Shaping a minibinder against a mycobacterial magnesium transporter

The target was a Mycobacterium magnesium transporter, possibly just one domain of it: MSGPETSAEQVGSHPVMHLSELLHAPVLARSGEAVGRVQDVIVRLRGADEYPLVSGIVAVVGRRRVFIGSPSISEYAPDRVVLATHKIDLRGFERRDGEVLLRADVLGHRLIDVAAVELVRAYDVELEDIGVGWVLARLDTRRPARFFGLGRV

The starting design was a 69-residue minibinder: MSNIIDLKKIKEKSFEDNKEKMKEVIKKLEEMDEEELEKILSNLIFIFGGNFIIIKSREDYEAFKKALE

Here is the predicted structure of the unmutated complex.
């Protein structure tokens, strides 16, 4: 008679959060001290058979935009990002091949849903913790009011 | 209407499996007004399976079209 209880494992087997919950969240040192705020979340494309993997964040620390890689982050959470170290490398962020900035490149922008042959806009992103890291799992989209499929202008 | 694209549920994941639909998308994009297409090509993402193809320029778009031939 354990069937109903095992279904709860499927529902809660992987933590999820929305990109909107991470944006502007404090970046905390291990001490709990706020050192900056999340400006963007970066995913790395890994090929057709792999979901995009969160590789780090762009943070605002003081007046600087810096890259903080996932190896320097101990926790991504809906209301905070917690650093794994006492120090952060103040490298400026530069976009690399295969990196996608979820706020800058995806939110509010046009996307082609290839399977549906549709032009849509993304208004949120859901991330899922698969144990070895966070992945881009779902896109919350809407069709622009002035487009009804591709080819209508 | 709002809709969810759930990357975990897409069955056709490879570039090859999506090639014909991508060609259909290209055909529709080529029917757009040129000025509108140029605006879209500055930041356009194709989503298929668990993957993205990112178009940031006309050069990216032309290379993508060539890859579909």
């Amino acid at each position: 008679m354990s069937g109903p209880e095992t279904s709860a494992e499927q529902v809660g087997s992987h933590p999820v959060m929305h990109l909107s919950e991470l944006l502007h969240a404090p970046v905390l040192a291990r001490s709990g001290e706020a050192v900056g705020r999340v400006q963007d979340v970066i995913v790395r494309l890994r090929g057709a058979d792999e979901y995009p993997l969160v590789s780090g964040i762009v943070a605002v620390v003081g007046r600087r935009r810096v890259f903080i890689g996932s190896p320097s982050i101990s926790e991504y959470a809906p209301d905070r990002v917690v650093l794994a170290t006492h120090k952060i490398d103040l490298r400026g962020f530069e976009r690399r091949d295969g990196e996608v900035l979820l706020r800058a490149d995806v939110l509010g922008h046009r996307l082609i849903d290839v399977a549906a042959v549709e032009l849509v806009r993304a208004y949120d992103v859901e991330l899922e913790d698969i144990g070895v890291g966070w992945v881009l799992a779902r896109l919350d989209t809407r069709r622009p009011a002035r487009f009804f499929g591709l080819g209508r202008v | 209407m709002s809709n969810i694209i759930d990357l975990k549920k897409i069955k056709e994941k490879s570039f090859e499996d999506n090639k014909e639909k991508m060609k259909e998308v290209i055909k529709k994009l080529e029917e757009m007004d040129e000025e509108e297409l140029e605006k879209i090509l500055s930041n356009l993402i194709f989503i298929f399976g668990g993957n993205f193809i990112i178009i940031k320029s006309r050069e990216d778009y032309e290379a993508f079209k060539k890859a579909l031939e």

The site centred on the target's strands around H109 to V117 and L136 to R142, with a loop from L45 to P52 alongside. The binder paired its first strand with the target's A137 to T141 and its second with I112 and V114. All structures and binding effects here were computed, and would need experiments to confirm them.

The first candidate combined D6T and K21M. The binder's D6, in the first strand, formed a salt bridge with the target's R138, while K21, in the first helix, lay against the target's V114, A115 and V117 and hydrogen-bonded to the A115 backbone. Judged against the running best, still the starting design, its predicted hold was far looser. The salt bridge, the hydrogen bond and the contact with V117 were gone. Either mutation could have been responsible.

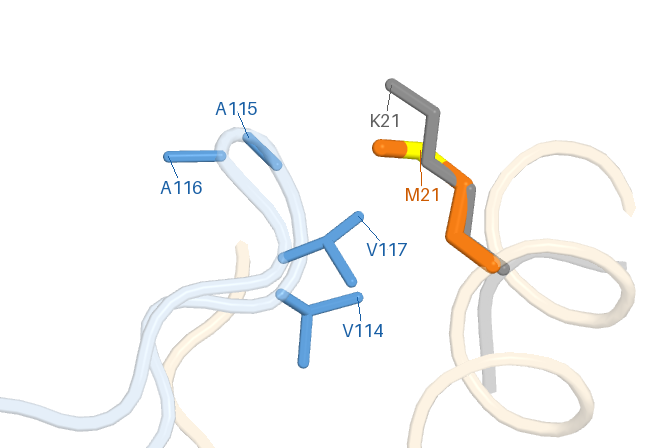
K21M near the target's V114, A115 and V117, with the old side chain gray, the new one orange and target residues blue. Only one of the repeated predictions is pictured each time, with dashes for its possible hydrogen bonds; the text counts only contacts that most of the models share.

Next came L7S. The binder's L7, just past the first strand, nestled against the target's Y51, L136 and A137. In this variant, the modelled hold was much weaker. Serine kept the backbone pairing with A137 and added a hydrogen bond there, but lost the packing. A small polar group probably could not replace leucine on this greasy patch.

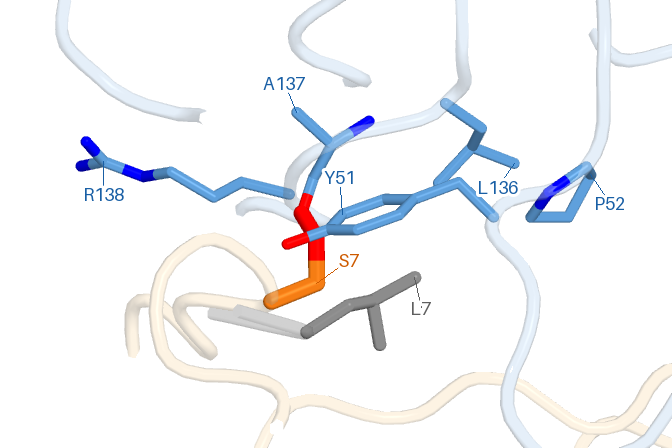
L7S beside the target's Y51, L136 and A137.

F48Y changed a residue in the binder's second strand that rested on the target's V114. The computed verdict was essentially unchanged binding. Tyrosine made the same contact, suggesting that the ring mattered and the hydroxyl was tolerated. Phenylalanine stayed.

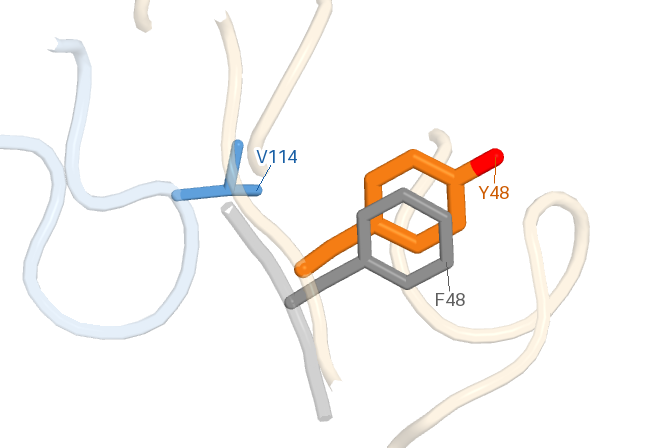
F48Y beside the target's V114.

L7M returned to the binder's leucine against the target's Y51, L136 and A137. According to the prediction, it bound far worse than the running best. Methionine reached all three, though its backbone made no hydrogen bond to Y51 as leucine's had, and the binder's F52 lost touch with the target's L45. The patch seemed to need leucine's branched shape as well as its greasiness.

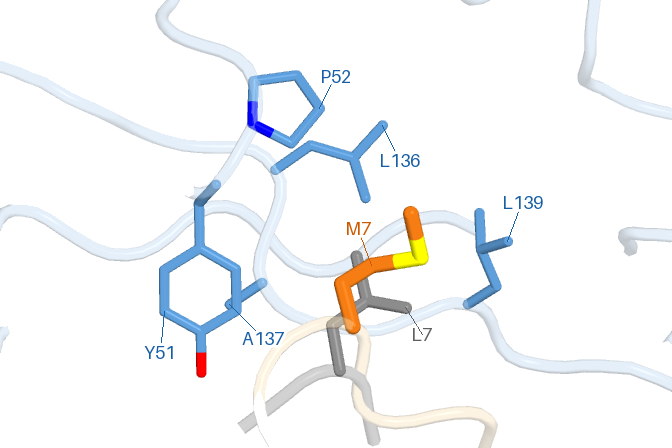
L7M among the target's Y51, L136, A137 and L139.

Another candidate paired N51D with K56L. The binder's N51, in the third strand, touched the target's G47 and A48, and its K56 formed a salt bridge with the target's D105. The predicted hold was far looser, and the complex could not be modelled reliably. Placing an acid near the target's D49 and E50, or removing the lysine's charge, might each have hurt.

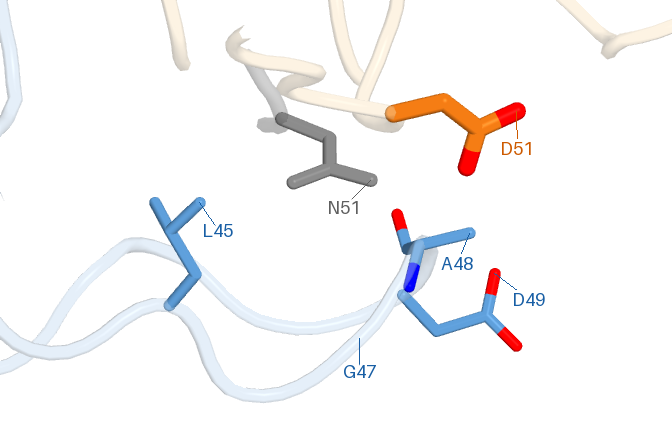
N51D near the target's G47, A48 and D49.

L7W came with G50R, replacing the binder's leucine on the target's Y51, L136 and A137 and a loop glycine that only grazed the target's G47 to P52 stretch. The modelled hold was much weaker. Arginine hydrogen-bonded to the target's Y51 and the backbone of D49, but tryptophan found no consistent contact. Given the earlier changes to L7, losing leucine was the likelier cause.

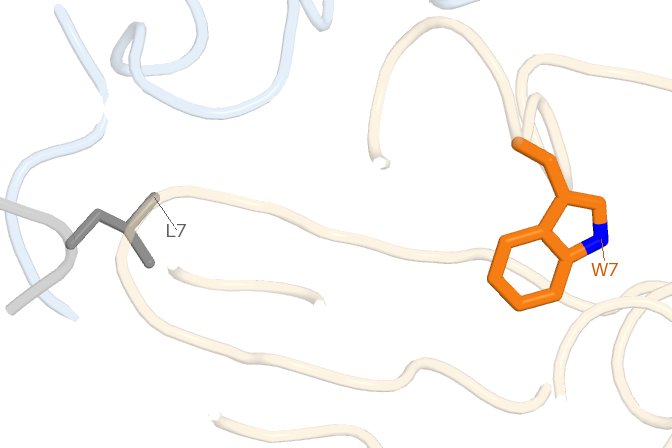
L7W with the old binder overlaid on the new pose, and no target residue near enough to draw.

E24F and G50I changed the binder's E24, a helix residue against the target's V117, and the same lightly touching glycine. The computed verdict was reduced binding. Phenylalanine still met V117 and isoleucine touched the target's A48 through Y51, while the binder's K28 lost V117. Neither mutation could be singled out.

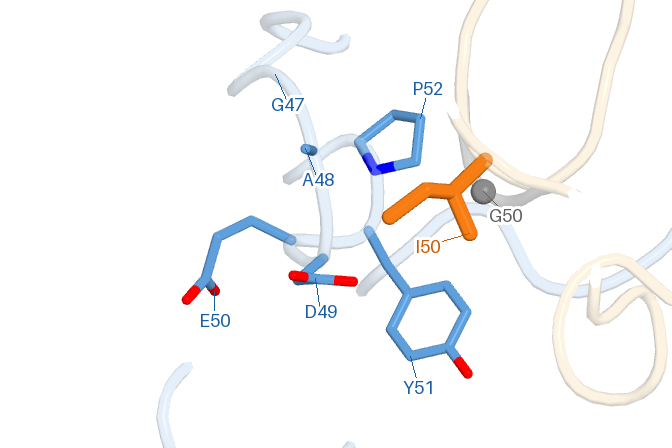
G50I against the target's loop from G47 to P52.

F46W enlarged a ring in the binder's second strand that covered the target's I112 and V114. It was predicted to bind worse than the running best. Tryptophan kept both contacts, but the binder's N43 lost its hydrogen bond to the target's D105 backbone. The extra bulk may have nudged the strand.

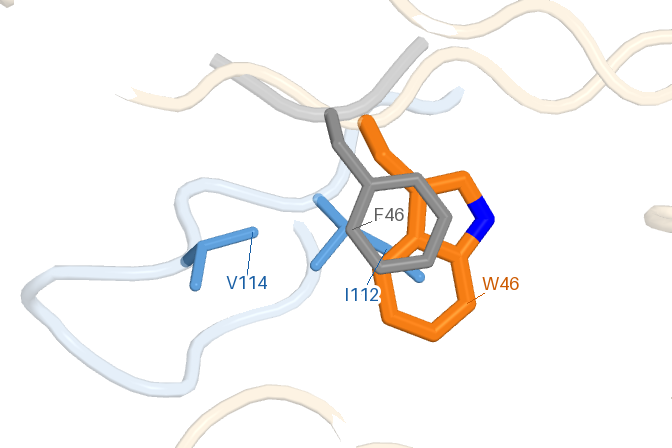
F46W over the target's I112 and V114.

L7M then appeared with F52H. The binder's L7 sat on the target's Y51, L136 and A137, and its F52 on the target's L45, P52 and L136. The predicted hold was far looser, with no dependable arrangement of the complex. L7M had been costly alone, so histidine's share remained unknown.

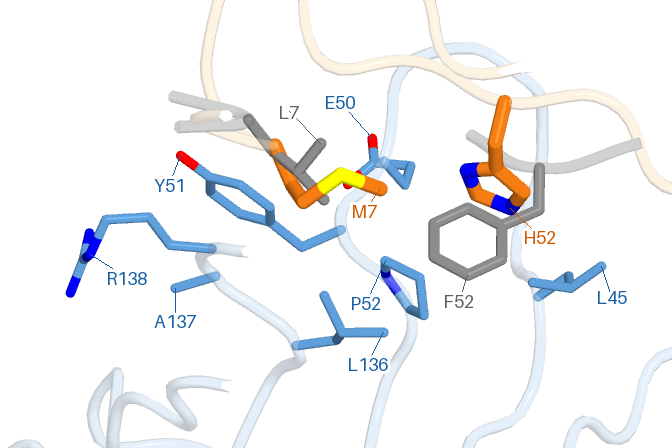
L7M and F52H near the target's L45, Y51, P52 and L136.

F46M put a flexible chain in place of the binder's ring on the target's I112 and V114. The modelled hold was weaker. Both contacts survived and the binder's L29 also reached I112, so contacts alone did not explain the drop. Taken with F46W, it suggested that phenylalanine's size and shape suited this surface.

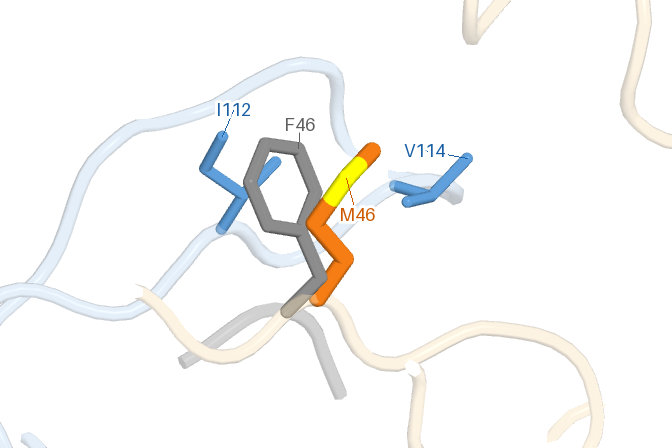
F46M over the target's I112 and V114.

K13Y and N43F altered two binder loops. K13 brushed the target's A48 and D49, while N43 hydrogen-bonded to the target's H109 and the D105 backbone. The computed verdict was greatly reduced binding. Tyrosine hardly reached the target. Phenylalanine leaned on D105 without either hydrogen bond, and the binder's K56 lost its salt bridge. Disruption of this polar corner was a plausible cause, though K13Y could have contributed.

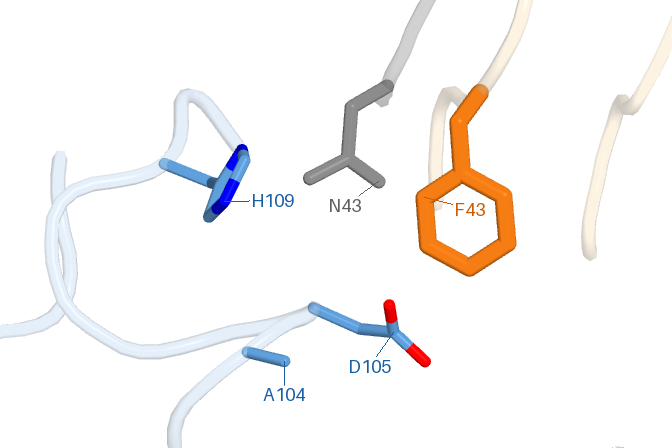
N43F beside the target's A104, D105 and H109.

L7V and M22L changed the binder's leucine on the target's Y51, L136 and A137, and a helix methionine on the target's V114. According to the prediction, the pair bound far worse than the running best. The new L22 kept V114, and the binder's K28, L29 and M32 picked up the target's F148. The shorter valine touched the target's P52 but lost Y51, which fitted the trouble at position 7 without isolating it.

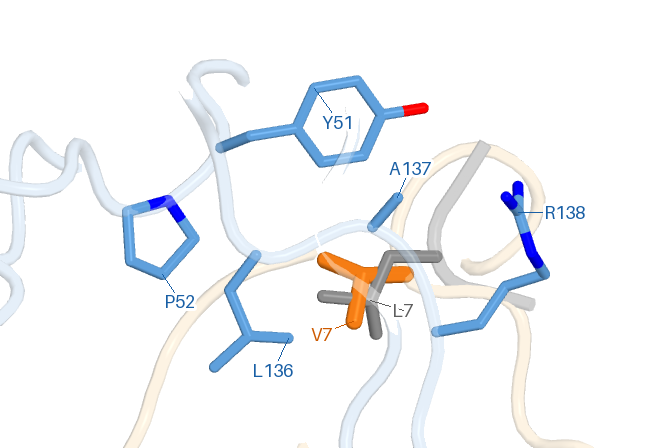
L7V near the target's Y51, P52, L136 and A137.

D33P came with K56R. The binder's D33 sat in a loop with no lasting target contact, and K56 bridged to the target's D105 close to its positive R95. The predicted hold was looser. Arginine kept the bridge but now pressed against R95. Crowding of like charges, or proline's constraint on the loop, could have been the cost.

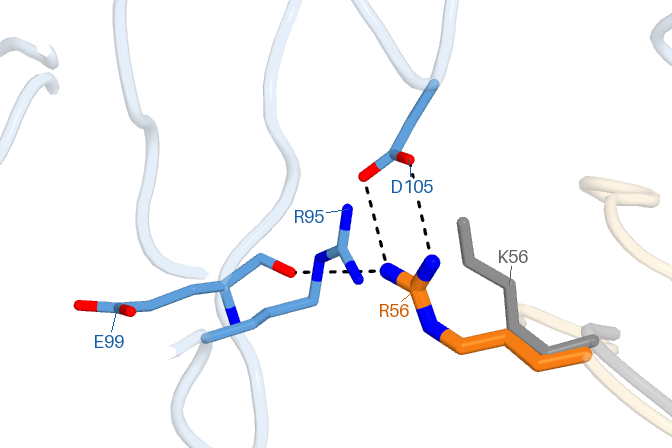
K56R near the target's R95, E99 and D105.

K8G and I47V both trimmed side chains. The binder's K8 touched the target's Y51 and formed a salt bridge with E128, but lay near the positive R138. Its I47, in the second strand, sat on the target's L111. The modelled hold was stronger, and this became the running best. Glycine merely skimmed Y51. Valine kept the backbone pairing and touched both L111 and L139, while the binder's I45 gained the target's V106. Relief of repulsion or a snugger strand might have helped, but the two were not separated.

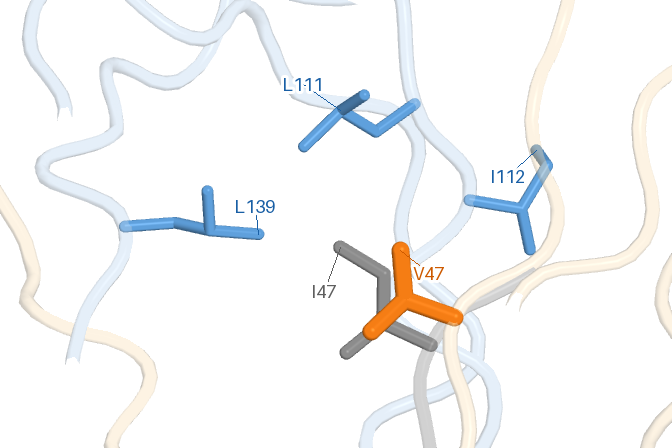
I47V beside the target's L111, I112 and L139.

On that new background, F48V shrank the binder's ring on the target's V114. The computed verdict was reduced binding. Valine still touched V114, but the binder's V47 lost the target's L139, and its K13 lost the target's A48. Since tyrosine had been tolerated, a ring's bulk probably helped seat this region.

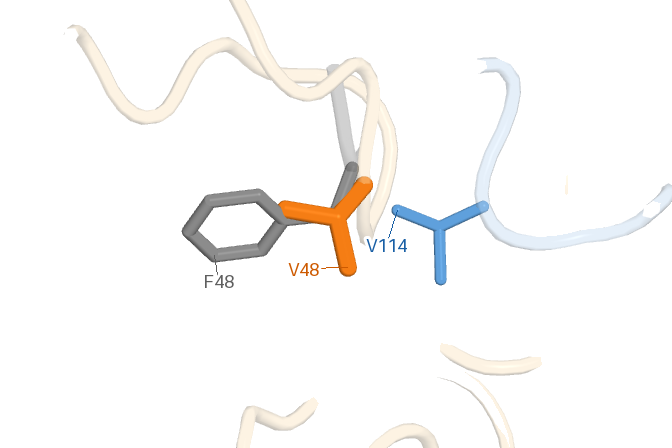
F48V beside the target's V114.

G50F, also made alongside K8G and I47V, replaced the binder's loop glycine, whose backbone now hydrogen-bonded to the target's A48. It was predicted to bind better than the running best, and was kept. Phenylalanine lay across the target's D49, E50 and Y51, and the binder's N51 gained a hydrogen bond to the target's G47 backbone. The added packing apparently outweighed losing the A48 bond and the links from the binder's D6 to the target's Y51 and R138, where only packing remained. Arginine and isoleucine had reached this loop too, but their accompanying mutations obscured their effects.

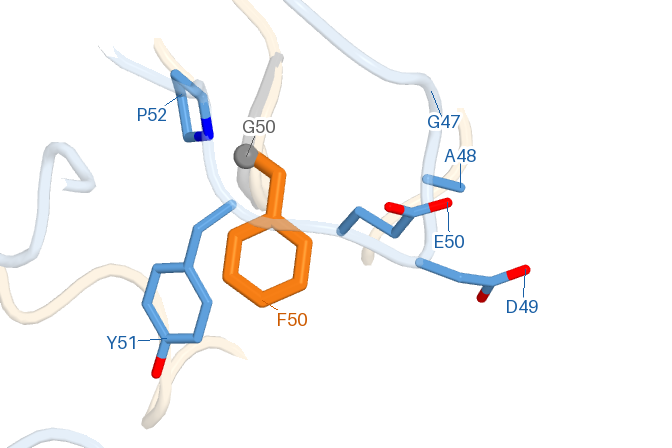
G50F against the target's D49, E50 and Y51.

The best design overall carried K8G, I47V and G50F. It had a confidently modelled interface and was predicted to bind far better than the start: MSNIIDLGKIKEKSFEDNKEKMKEVIKKLEEMDEEELEKILSNLIFVFGFNFIIIKSREDYEAFKKALE

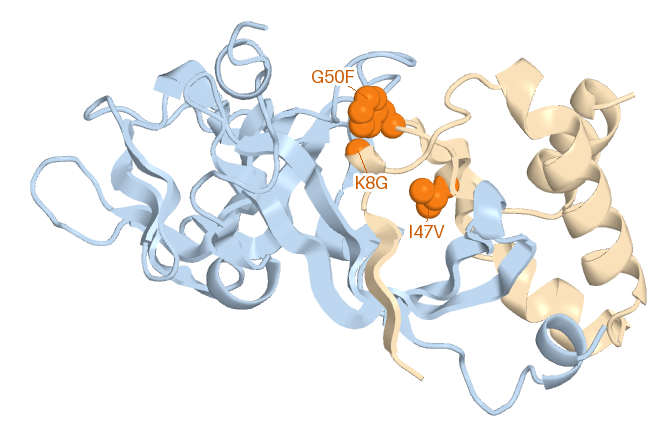
The final complex, with the target pale blue, the binder pale orange and the changed side chains as orange spheres.

The predictions favored a binder that paired its backbone with both target strands and covered their greasy side chains with closely fitting shapes. That meant leucine at binder position 7 against the target's Y51, L136 and A137, phenylalanine at 46 over I112 and V114, phenylalanine or tyrosine at 48 on V114, and phenylalanine at 50 against D49 to Y51. Glycine at 8 and valine at 47 were favored as a pair.

They argued against replacing the binder's L7, even with methionine, swapping F46 for a bulkier or more flexible residue, or shrinking F48. More tentatively, since these changed only in pairs, they favored keeping the binder's K21, N43 and K56 for their polar links to the target's A115, H109 and D105.